# Reading a minibinder interface on a phosphopantetheine-binding protein

## The covered surface

The binder covered a mostly helical surface of a phosphopantetheine-binding protein from Kineococcus, where exposed nonpolar side chains lay among serines and charged residues. The binder itself was a helical miniprotein of 90 residues. Nothing was tested at the bench, so all structures and effects on binding described here are a model's predictions.

Target sequence: MPAPLTPLTPLTVEAVLSDLASAAGLPREEVAREDPLDDLGVDSIRLMALVDRWRRAGADVSFPRIAAARTVEDVLIVLVPTPSRKA

Starting binder: SRAEEVERRFTPEQAEAIRRGLPLLDRQAAELPVATPEQRERQRERMRERFLDRAAGKPRETLTPSELGRFFLEAVREVYREAEEELAAQ

A model of the two together, with the target as the first chain:
């Protein structure tokens, strides 16, 4: 199978953390959920590319909403379905 | 004008980076949490002002492309949060 043009793999917590670490130029183990997003040092171009990737994986997100996250945990909340959302 | 000010205040390379960044910044306005087109336009202008003010607040000898990218991100972040708070207050 060629690599999917549309995402077949849902976003996971580990995938998002790995993406943030890679974009920040940090080892994965140096990115914690409680870290302020500002402290990771991800530049705007790399973050926009991540948002595009996450959108291709099926996330309904925007760059400004991700840019406004305060912590890594807040990014995860936006990208991964929250149990508190009840029908 | 703001365009003339950018040409005088920054090196040619910095001015070009700023000019490329402004339309990208404007595109973020479409995704701001505002109630009306007038509010969206006001916030679009605020994002530009935040970005330009931050860039102008550094001596151009020390202003790097990484810092311009950071100022872009900070402008988007701040205006989104303020727009969100304003919308919630309505």
């Amino acid at each position: 199978m060629p690599a999917p043009l549309t995402p077949l793999t849902p976003l996971t917590v580990e995938a998002v953390l790995s993406d943030l670490a890679s974009a920040a130029g940090l080892p994965r183990e140096e990115v914690a959920r409680e870290d302020p997003l500002d402290d990771l040092g991800v530049d705007s171009i790399r973050l926009m590319a991540l948002v595009d990737r996450w959108r291709r994986a099926g996330a309904d997100v925007s760059f400004p909403r991700i840019a406004a996250a305060r912590t890594v945990e807040d990014v995860l909340i936006v990208l991964v379905p929250t149990p508190s959302r009840k029908a | 004008s703001r365009a003339e000010e950018v040409e005088r205040r920054f090196t040619p390379e910095q001015a070009e980076a700023i000019r490329r960044g402004l339309p990208l910044l404007d595109r973020q306005a479409a995704e701001l949490p505002v109630a009306t087109p007038e509010q969206r336009e006001r916030q679009r202008e605020r994002m530009r002002e935040r970005f330009l003010d931050r860039a102008a607040g550094k001596p151009r000898e020390t202003l790097t492309p990484s810092e311009l990218g950071r100022f872009f991100l900070e402008a988007v972040r701040e205006v989104y949060r303020e727009a969100e708070e304003e919308l919630a207050a309505q």

The middle of the patch was formed by the target's F63 and P64. To one side lay S44, I45 and M48, and to the other A67 and A68, with D38, R55 and R70 around the rim.

From the binder's helix 2, Q28 rested on F63 and P64, and E31 formed a salt bridge with the target's R55. Along the binder's helix 4, the backbone of G69 hydrogen-bonded to S44, and F72, L73 and V76 gathered around F63. Further on, the binder's R77 paired with D38, its Y80 lay across P64, R65 and A68, and its R81 hydrogen-bonded to the target backbone.

Each design was made by editing the parent, meaning the best binder so far, and was compared with it. All edits were in the binder.

## Helix 2 and the rim of the patch

The first design changed E to S at position 31, and predicted affinity fell. The glutamate had paired with the target's R55 and leaned against S62 and P64, whereas the short, neutral serine only grazed R55. The whole binder also shifted. Its L24 reached M48 and its R27 paired with the target's D52, though close to the like-charged R56. Meanwhile its F72 left F63, Y80 left A68, and R81 lost its hydrogen bond to A68. With so much moving, the loss could not be assigned to the salt bridge alone. The parent was kept.

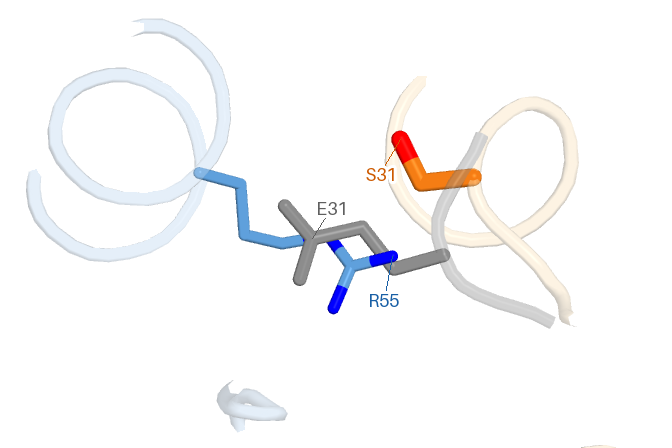
E to S at position 31 near the target's R55, with the old binder laid onto the new pose, the old side chain in gray, the new one in orange and target residues in blue. Dashes in these pictures mark polar contacts in a single prediction; some don't hold up in repeat predictions, and the text doesn't count them.

Changing G to Y at position 21 gave a predicted gain. The glycine, in helix 2, had made no lasting contact with the target, and the tyrosine reached just far enough to brush S44 and I45. Such light contact explained little by itself. The ring may have covered some of the edge of the patch, and replacing a flexible glycine may have steadied the helix. This design became the parent.

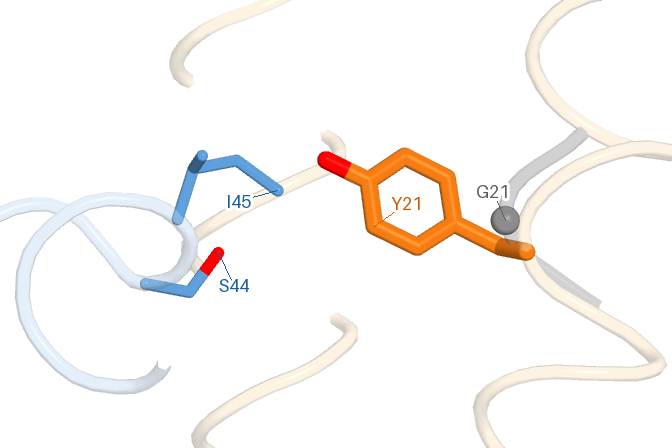
G to Y at position 21, beside the target's S44 and I45.

The next design combined Y to W at position 21, E to I at position 31, F to I at position 72 and R to A at position 81. Predicted affinity was far lower, and the model could not place the binder with confidence. In the parent, F72 had spanned the target's S44, M48 and F63, while E31 and R81 had made polar contacts at the rim. Giving up a central ring along with those contacts was plausibly too costly, but no single edit could be blamed. None was carried forward.

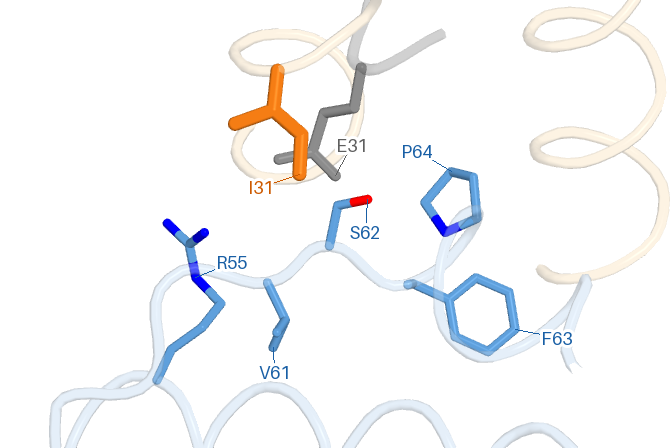
E to I at position 31, with the target's R55, S62, F63 and P64.

## Around F63 and P64

With Y to H at position 80, the design was expected to be a much weaker binder. The tyrosine, in helix 4, had covered the target's P64, R65 and A68, but the histidine touched only P64. Aromatic rings sit well against proline and the nonpolar stem of arginine, and the smaller, more polar imidazole probably covered too little of this surface. Y80 stayed.

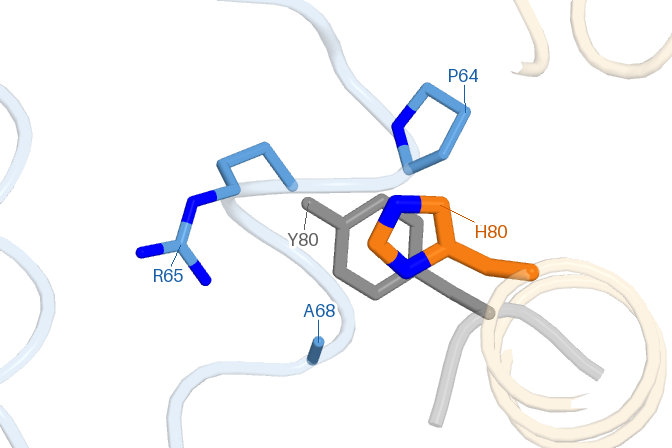
Y to H at position 80, near the target's P64, R65 and A68.

An edit of Q to Y at position 28 brought a large predicted loss. The glutamine had rested on the target's F63 and P64, and with tyrosine there no reliable bound arrangement emerged. That left no new contacts to inspect, so the cause remained unclear. The parent was unchanged.

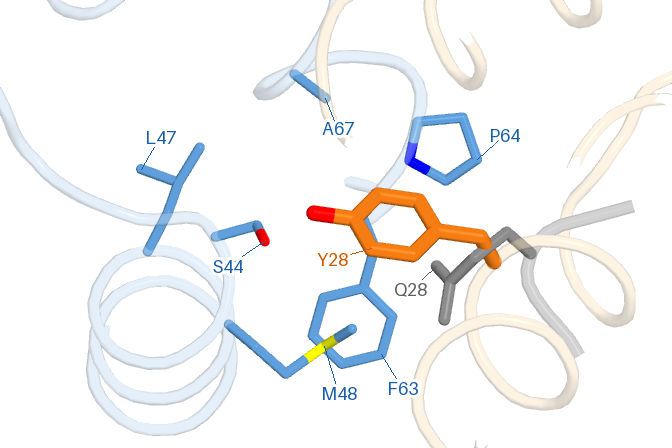
Q to Y at position 28, with target residues including M48, F63 and P64.

Predicted affinity was lower after V to A at position 76. The valine had touched both F63 and P64 in the middle of the target patch, and the alanine reached only F63. Removing two methyl groups probably left a small gap over the proline, and buried nonpolar surfaces generally favor a close fit. The valine was retained.

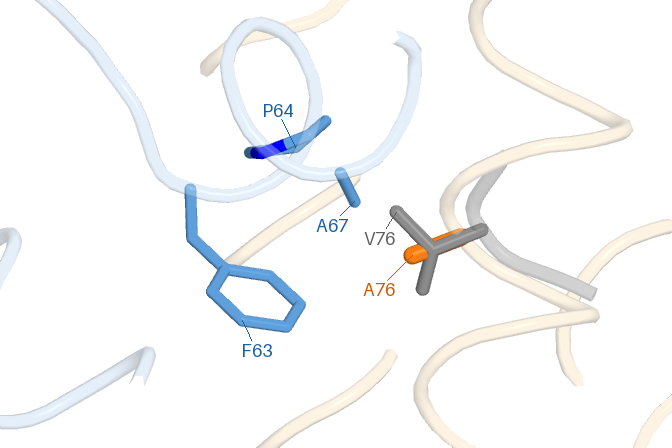
V to A at position 76, facing the target's F63, P64 and A67.

## Helix 4 and the S44 side

Replacing G with L at position 69 made predicted affinity fall sharply. In the parent, this glycine only skimmed the target's S44. The leucine lay against I45 and made a backbone hydrogen bond to S44, but the binder's F72 lost its own contact with S44. One reading is that helix 4 passed so near the target here that a bulky side chain disturbed the seating of its neighbors. The added contacts did not signal a better fit, and the edit was dropped.

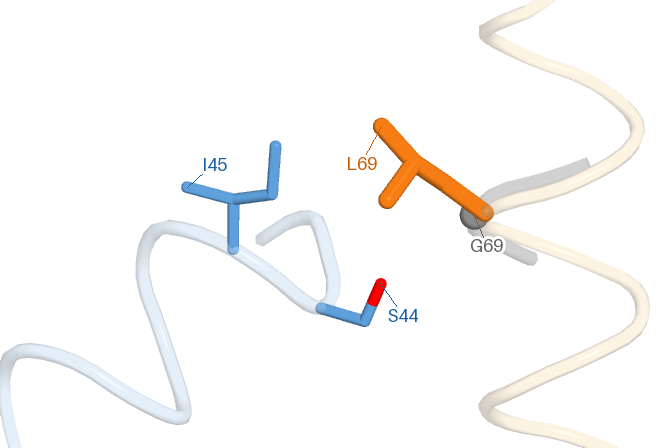
G to L at position 69, next to the target's S44 and I45.

Another design carried Q to T at position 28, E to K at position 31, R to L at position 77 and Y to W at position 80. It was expected to be a far weaker binder and had no dependable placement on the target. Lysine put a positive charge where glutamate had paired with R55. Leucine could not reproduce the salt bridge from R77 to the target's D38, or its hydrogen bond to the backbone of A67. The other edits altered side chains that had rested on P64. Any of these could have contributed, and the parent stood.

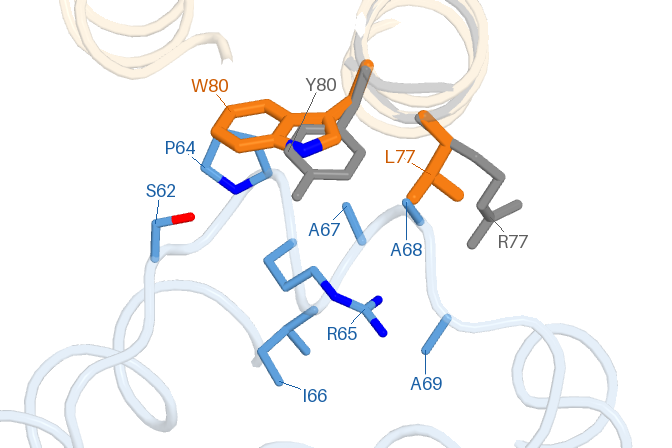
R to L at position 77 and Y to W at position 80, with the variant laid onto the earlier design's pose near the target's P64, R65, A67 and A68.

For G to H at position 69, predicted affinity was much lower. The histidine settled against the target's I45, and the glycine's faint contact with S44 was gone. A polar ring had now fared as poorly as a nonpolar branched chain, which suggested that the difficulty lay in size more than in chemistry. Glycine remained.

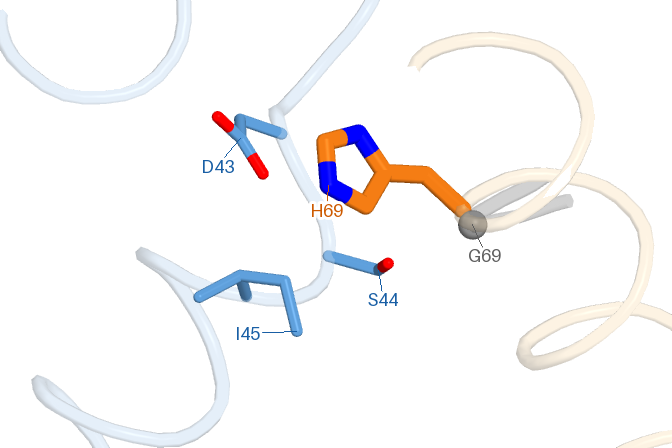
G to H at position 69, near the target's D43, S44 and I45.

Then came A to V at position 17, P to R at position 23, S to A at position 66 and L to A at position 68. Together they made predicted affinity rise. None of these positions, in helices 2 and 4, held a steady contact with the target before or after. The one change at the interface was a hydrogen bond from the binder's R81 to the backbone of A69. The benefit may have come through the binder's own fold, since proline interrupts helical hydrogen bonding and alanine favors helices more than serine does. The edits were not tested separately, and all four passed into the new parent.

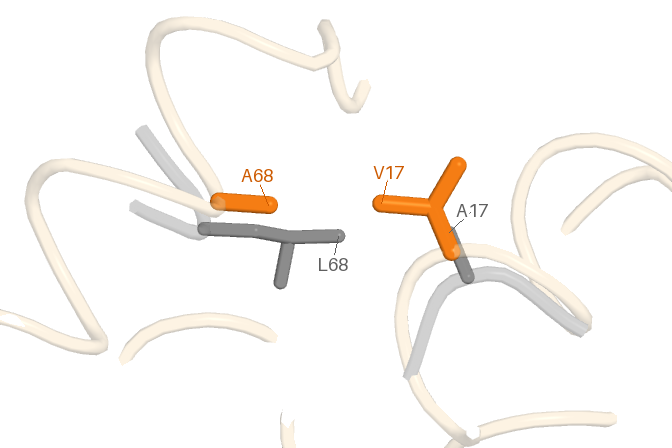
A to V at position 17 and L to A at position 68, with no target residue close enough to be drawn.

## The face from M48 to R70

A predicted loss followed Y to F at position 80. The phenylalanine still covered the target's P64, R65 and A68, although the binder's R81 lost its hydrogen bond to A69. The tyrosine hydroxyl had shown no hydrogen bond to the target, so the contacts did not fully explain its value. It may have helped to position the ring or suited a partly exposed site. Tyrosine was kept.

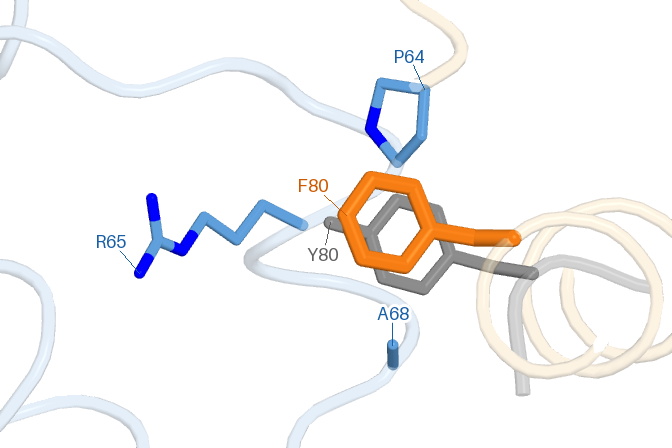
Y to F at position 80, over the target's P64, R65 and A68.

The following design joined Y to L at position 21, Q to I at position 28, R to H at position 77 and R to F at position 81. Predicted affinity fell steeply, and the binder's position became uncertain. In the parent, R77 had bonded to the target's D38 and A67, and R81 to the backbone of A68 and A69. Histidine is shorter than arginine and usually uncharged, and the phenylalanine side chain cannot donate a hydrogen bond. This end of helix 4 may have lost its hold, though the helix 2 edits could also have mattered. The set was discarded.

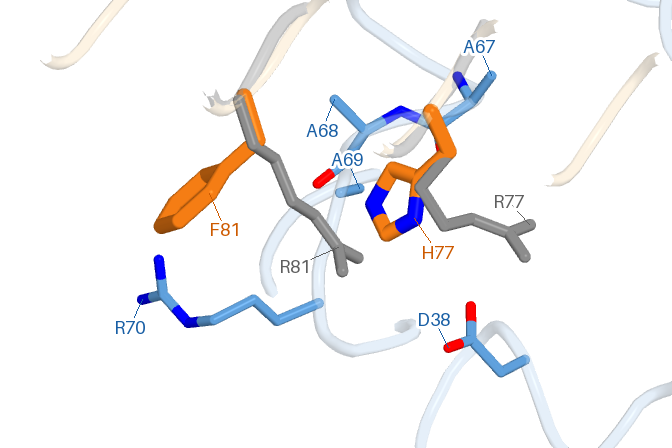
R to H at position 77 and R to F at position 81, with the variant laid onto the earlier design's pose beside the target's D38, A67, A68, A69 and R70.

When Q to Y at position 28 was made on the current parent, predicted affinity was higher. The tyrosine kept the glutamine's contacts with the target's F63 and P64 and also reached M48. A broad ring suits such a cluster of methionine, phenylalanine and proline, and probably buried more of it. This design became the parent.

The same edit had earlier given a large predicted loss, and the two parents differed only at positions 17, 23, 66 and 68. Those edits may have adjusted the helices so that the ring could fit, although the contacts did not show how. A verdict on one edit applied only to the sequence in which it was made.

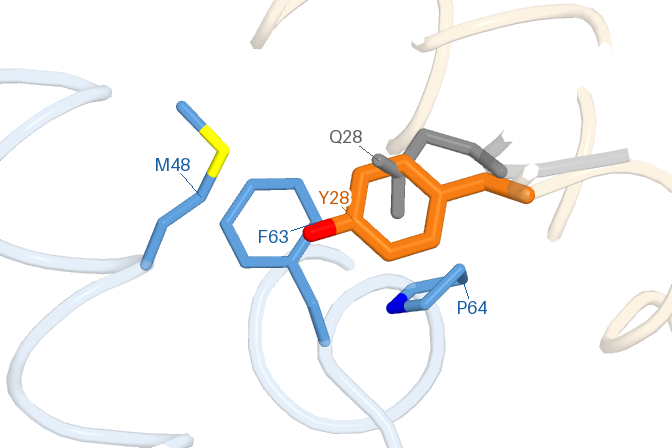
Q to Y at position 28, against the target's M48, F63 and P64.

Changing R to W at position 81 left predicted affinity about the same. Like the arginine, the tryptophan touched the target's A68 and R70 and hydrogen-bonded to the backbone of A68. It gave up the bond to A69 but removed a positive charge from beside R70, and these effects may have canceled. The binder's L73 also traded its contact with A67 for one with S44. With no clear advantage, the edit was not adopted.

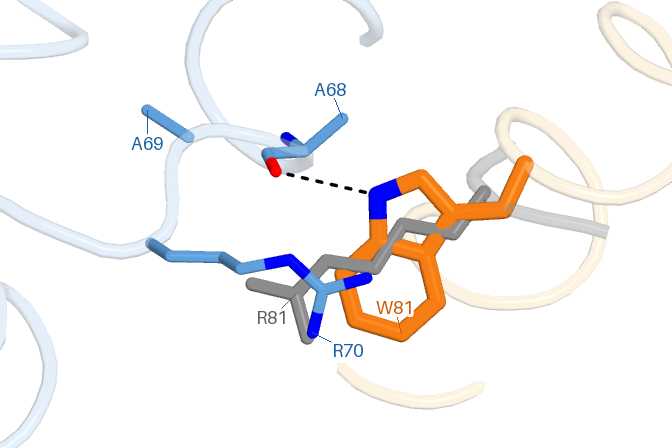
R to W at position 81, beside the target's A68, A69 and R70.

A design with Y to V at position 28, E to L at position 31, G to A at position 69 and R to I at position 77 showed a large predicted loss. No convincing complex was found. Valine was probably too short to span the target's M48, F63 and P64, and isoleucine could not pair with D38. The edits also replaced E31, which in this parent lay on S62 and P64 without a salt bridge, and added a methyl group near S44. Their separate effects were unknown, and the parent was retained.

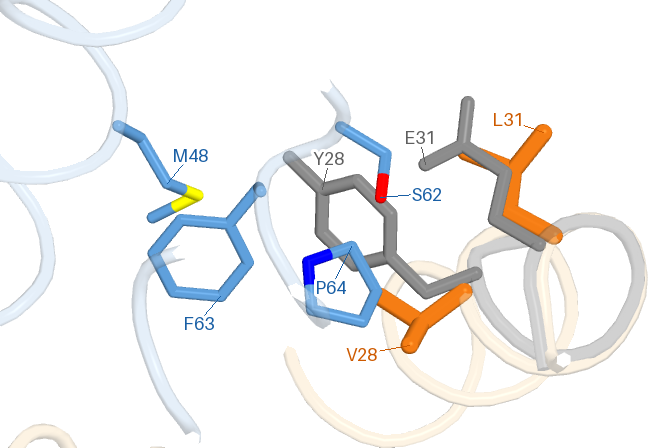
E to L at position 31 and Y to V at position 28, with the variant laid onto the earlier design's pose near the target's M48, S62, F63 and P64.

Predicted affinity was far lower for the combination of L to T at position 24, Y to N at position 28, G to H at position 69 and V to M at position 76. The model settled on no trustworthy arrangement. The binder's L24 and Y28 had both covered the target's M48, and smaller polar residues seemed poor substitutes. Histidine at 69 had already been unfavorable alone in an earlier parent, and methionine changed the shape presented to F63 and P64. The cause could not be narrowed further, and the edits were set aside.

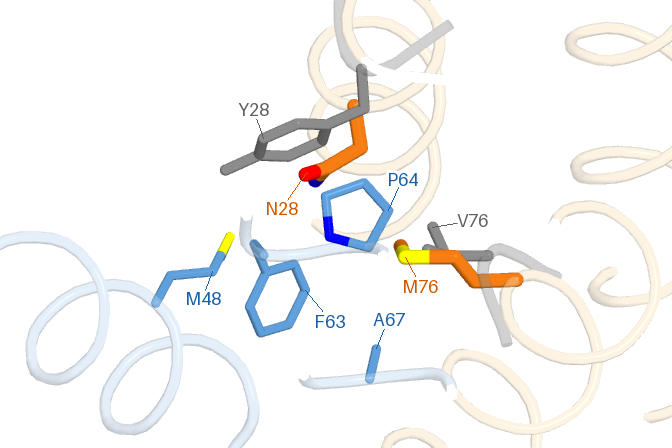
V to M at position 76 and Y to N at position 28, with the target's M48, F63, P64 and A67.

With Y to L at position 80, predicted affinity fell a long way. The leucine touched the target's P64 and A68 but missed R65. Elsewhere in the binder, V76 came off F63 and R81 no longer lay against A68, while L73 picked up S44. Histidine had also missed R65, whereas phenylalanine had reached it and cost less. The site therefore seemed to favor a broad, flat ring over nonpolar character alone. The parent was kept.

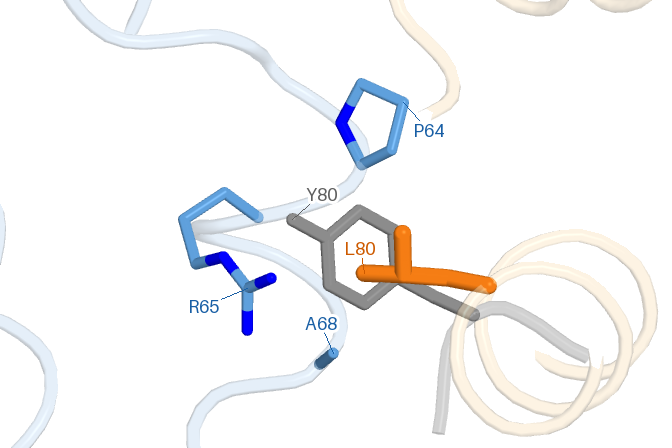
Y to L at position 80, near the target's P64, R65 and A68.

## The whole interface

The best design was the parent that carried Y21, then V17, R23, A66 and A68, and finally Y28. Its predicted affinity was far higher than that of the starting binder, and its interface was modeled with confidence. In this complex, the binder's Y21 hydrogen-bonded to the target's S44.

Final binder: SRAEEVERRFTPEQAEVIRRYLRLLDRYAAELPVATPEQRERQRERMRERFLDRAAGKPRETLTPAEAGRFFLEAVREVYREAEEELAAQ

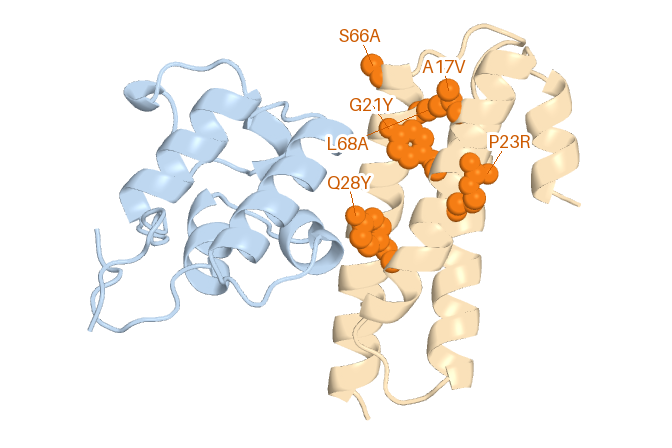
The whole final complex, with the target in pale blue, the binder in pale orange and side chains that differ from the start as orange spheres.

## What this target wanted

The predictions favored a close nonpolar cover over the target's M48, F63 and P64, supplied by the binder's L24, Y28, F72, L73 and V76. Valine was preferred to alanine at 76, and tyrosine to glutamine at 28, though only after the four edits away from the interface. Tyrosine was also favored at 21, near S44, and was the best residue tried at 80, across P64, R65 and A68.

At the rim, the predictions favored glutamate over serine at binder position 31. Position 81 accepted arginine or tryptophan, both of which hydrogen-bonded to the target backbone. R77 linked the target's D38 and A67, and every design lacking it had a large predicted loss, although it was never edited alone.

The predictions argued against bulky side chains at 69, smaller ones at 76 or 80, and replacing several contact residues at once.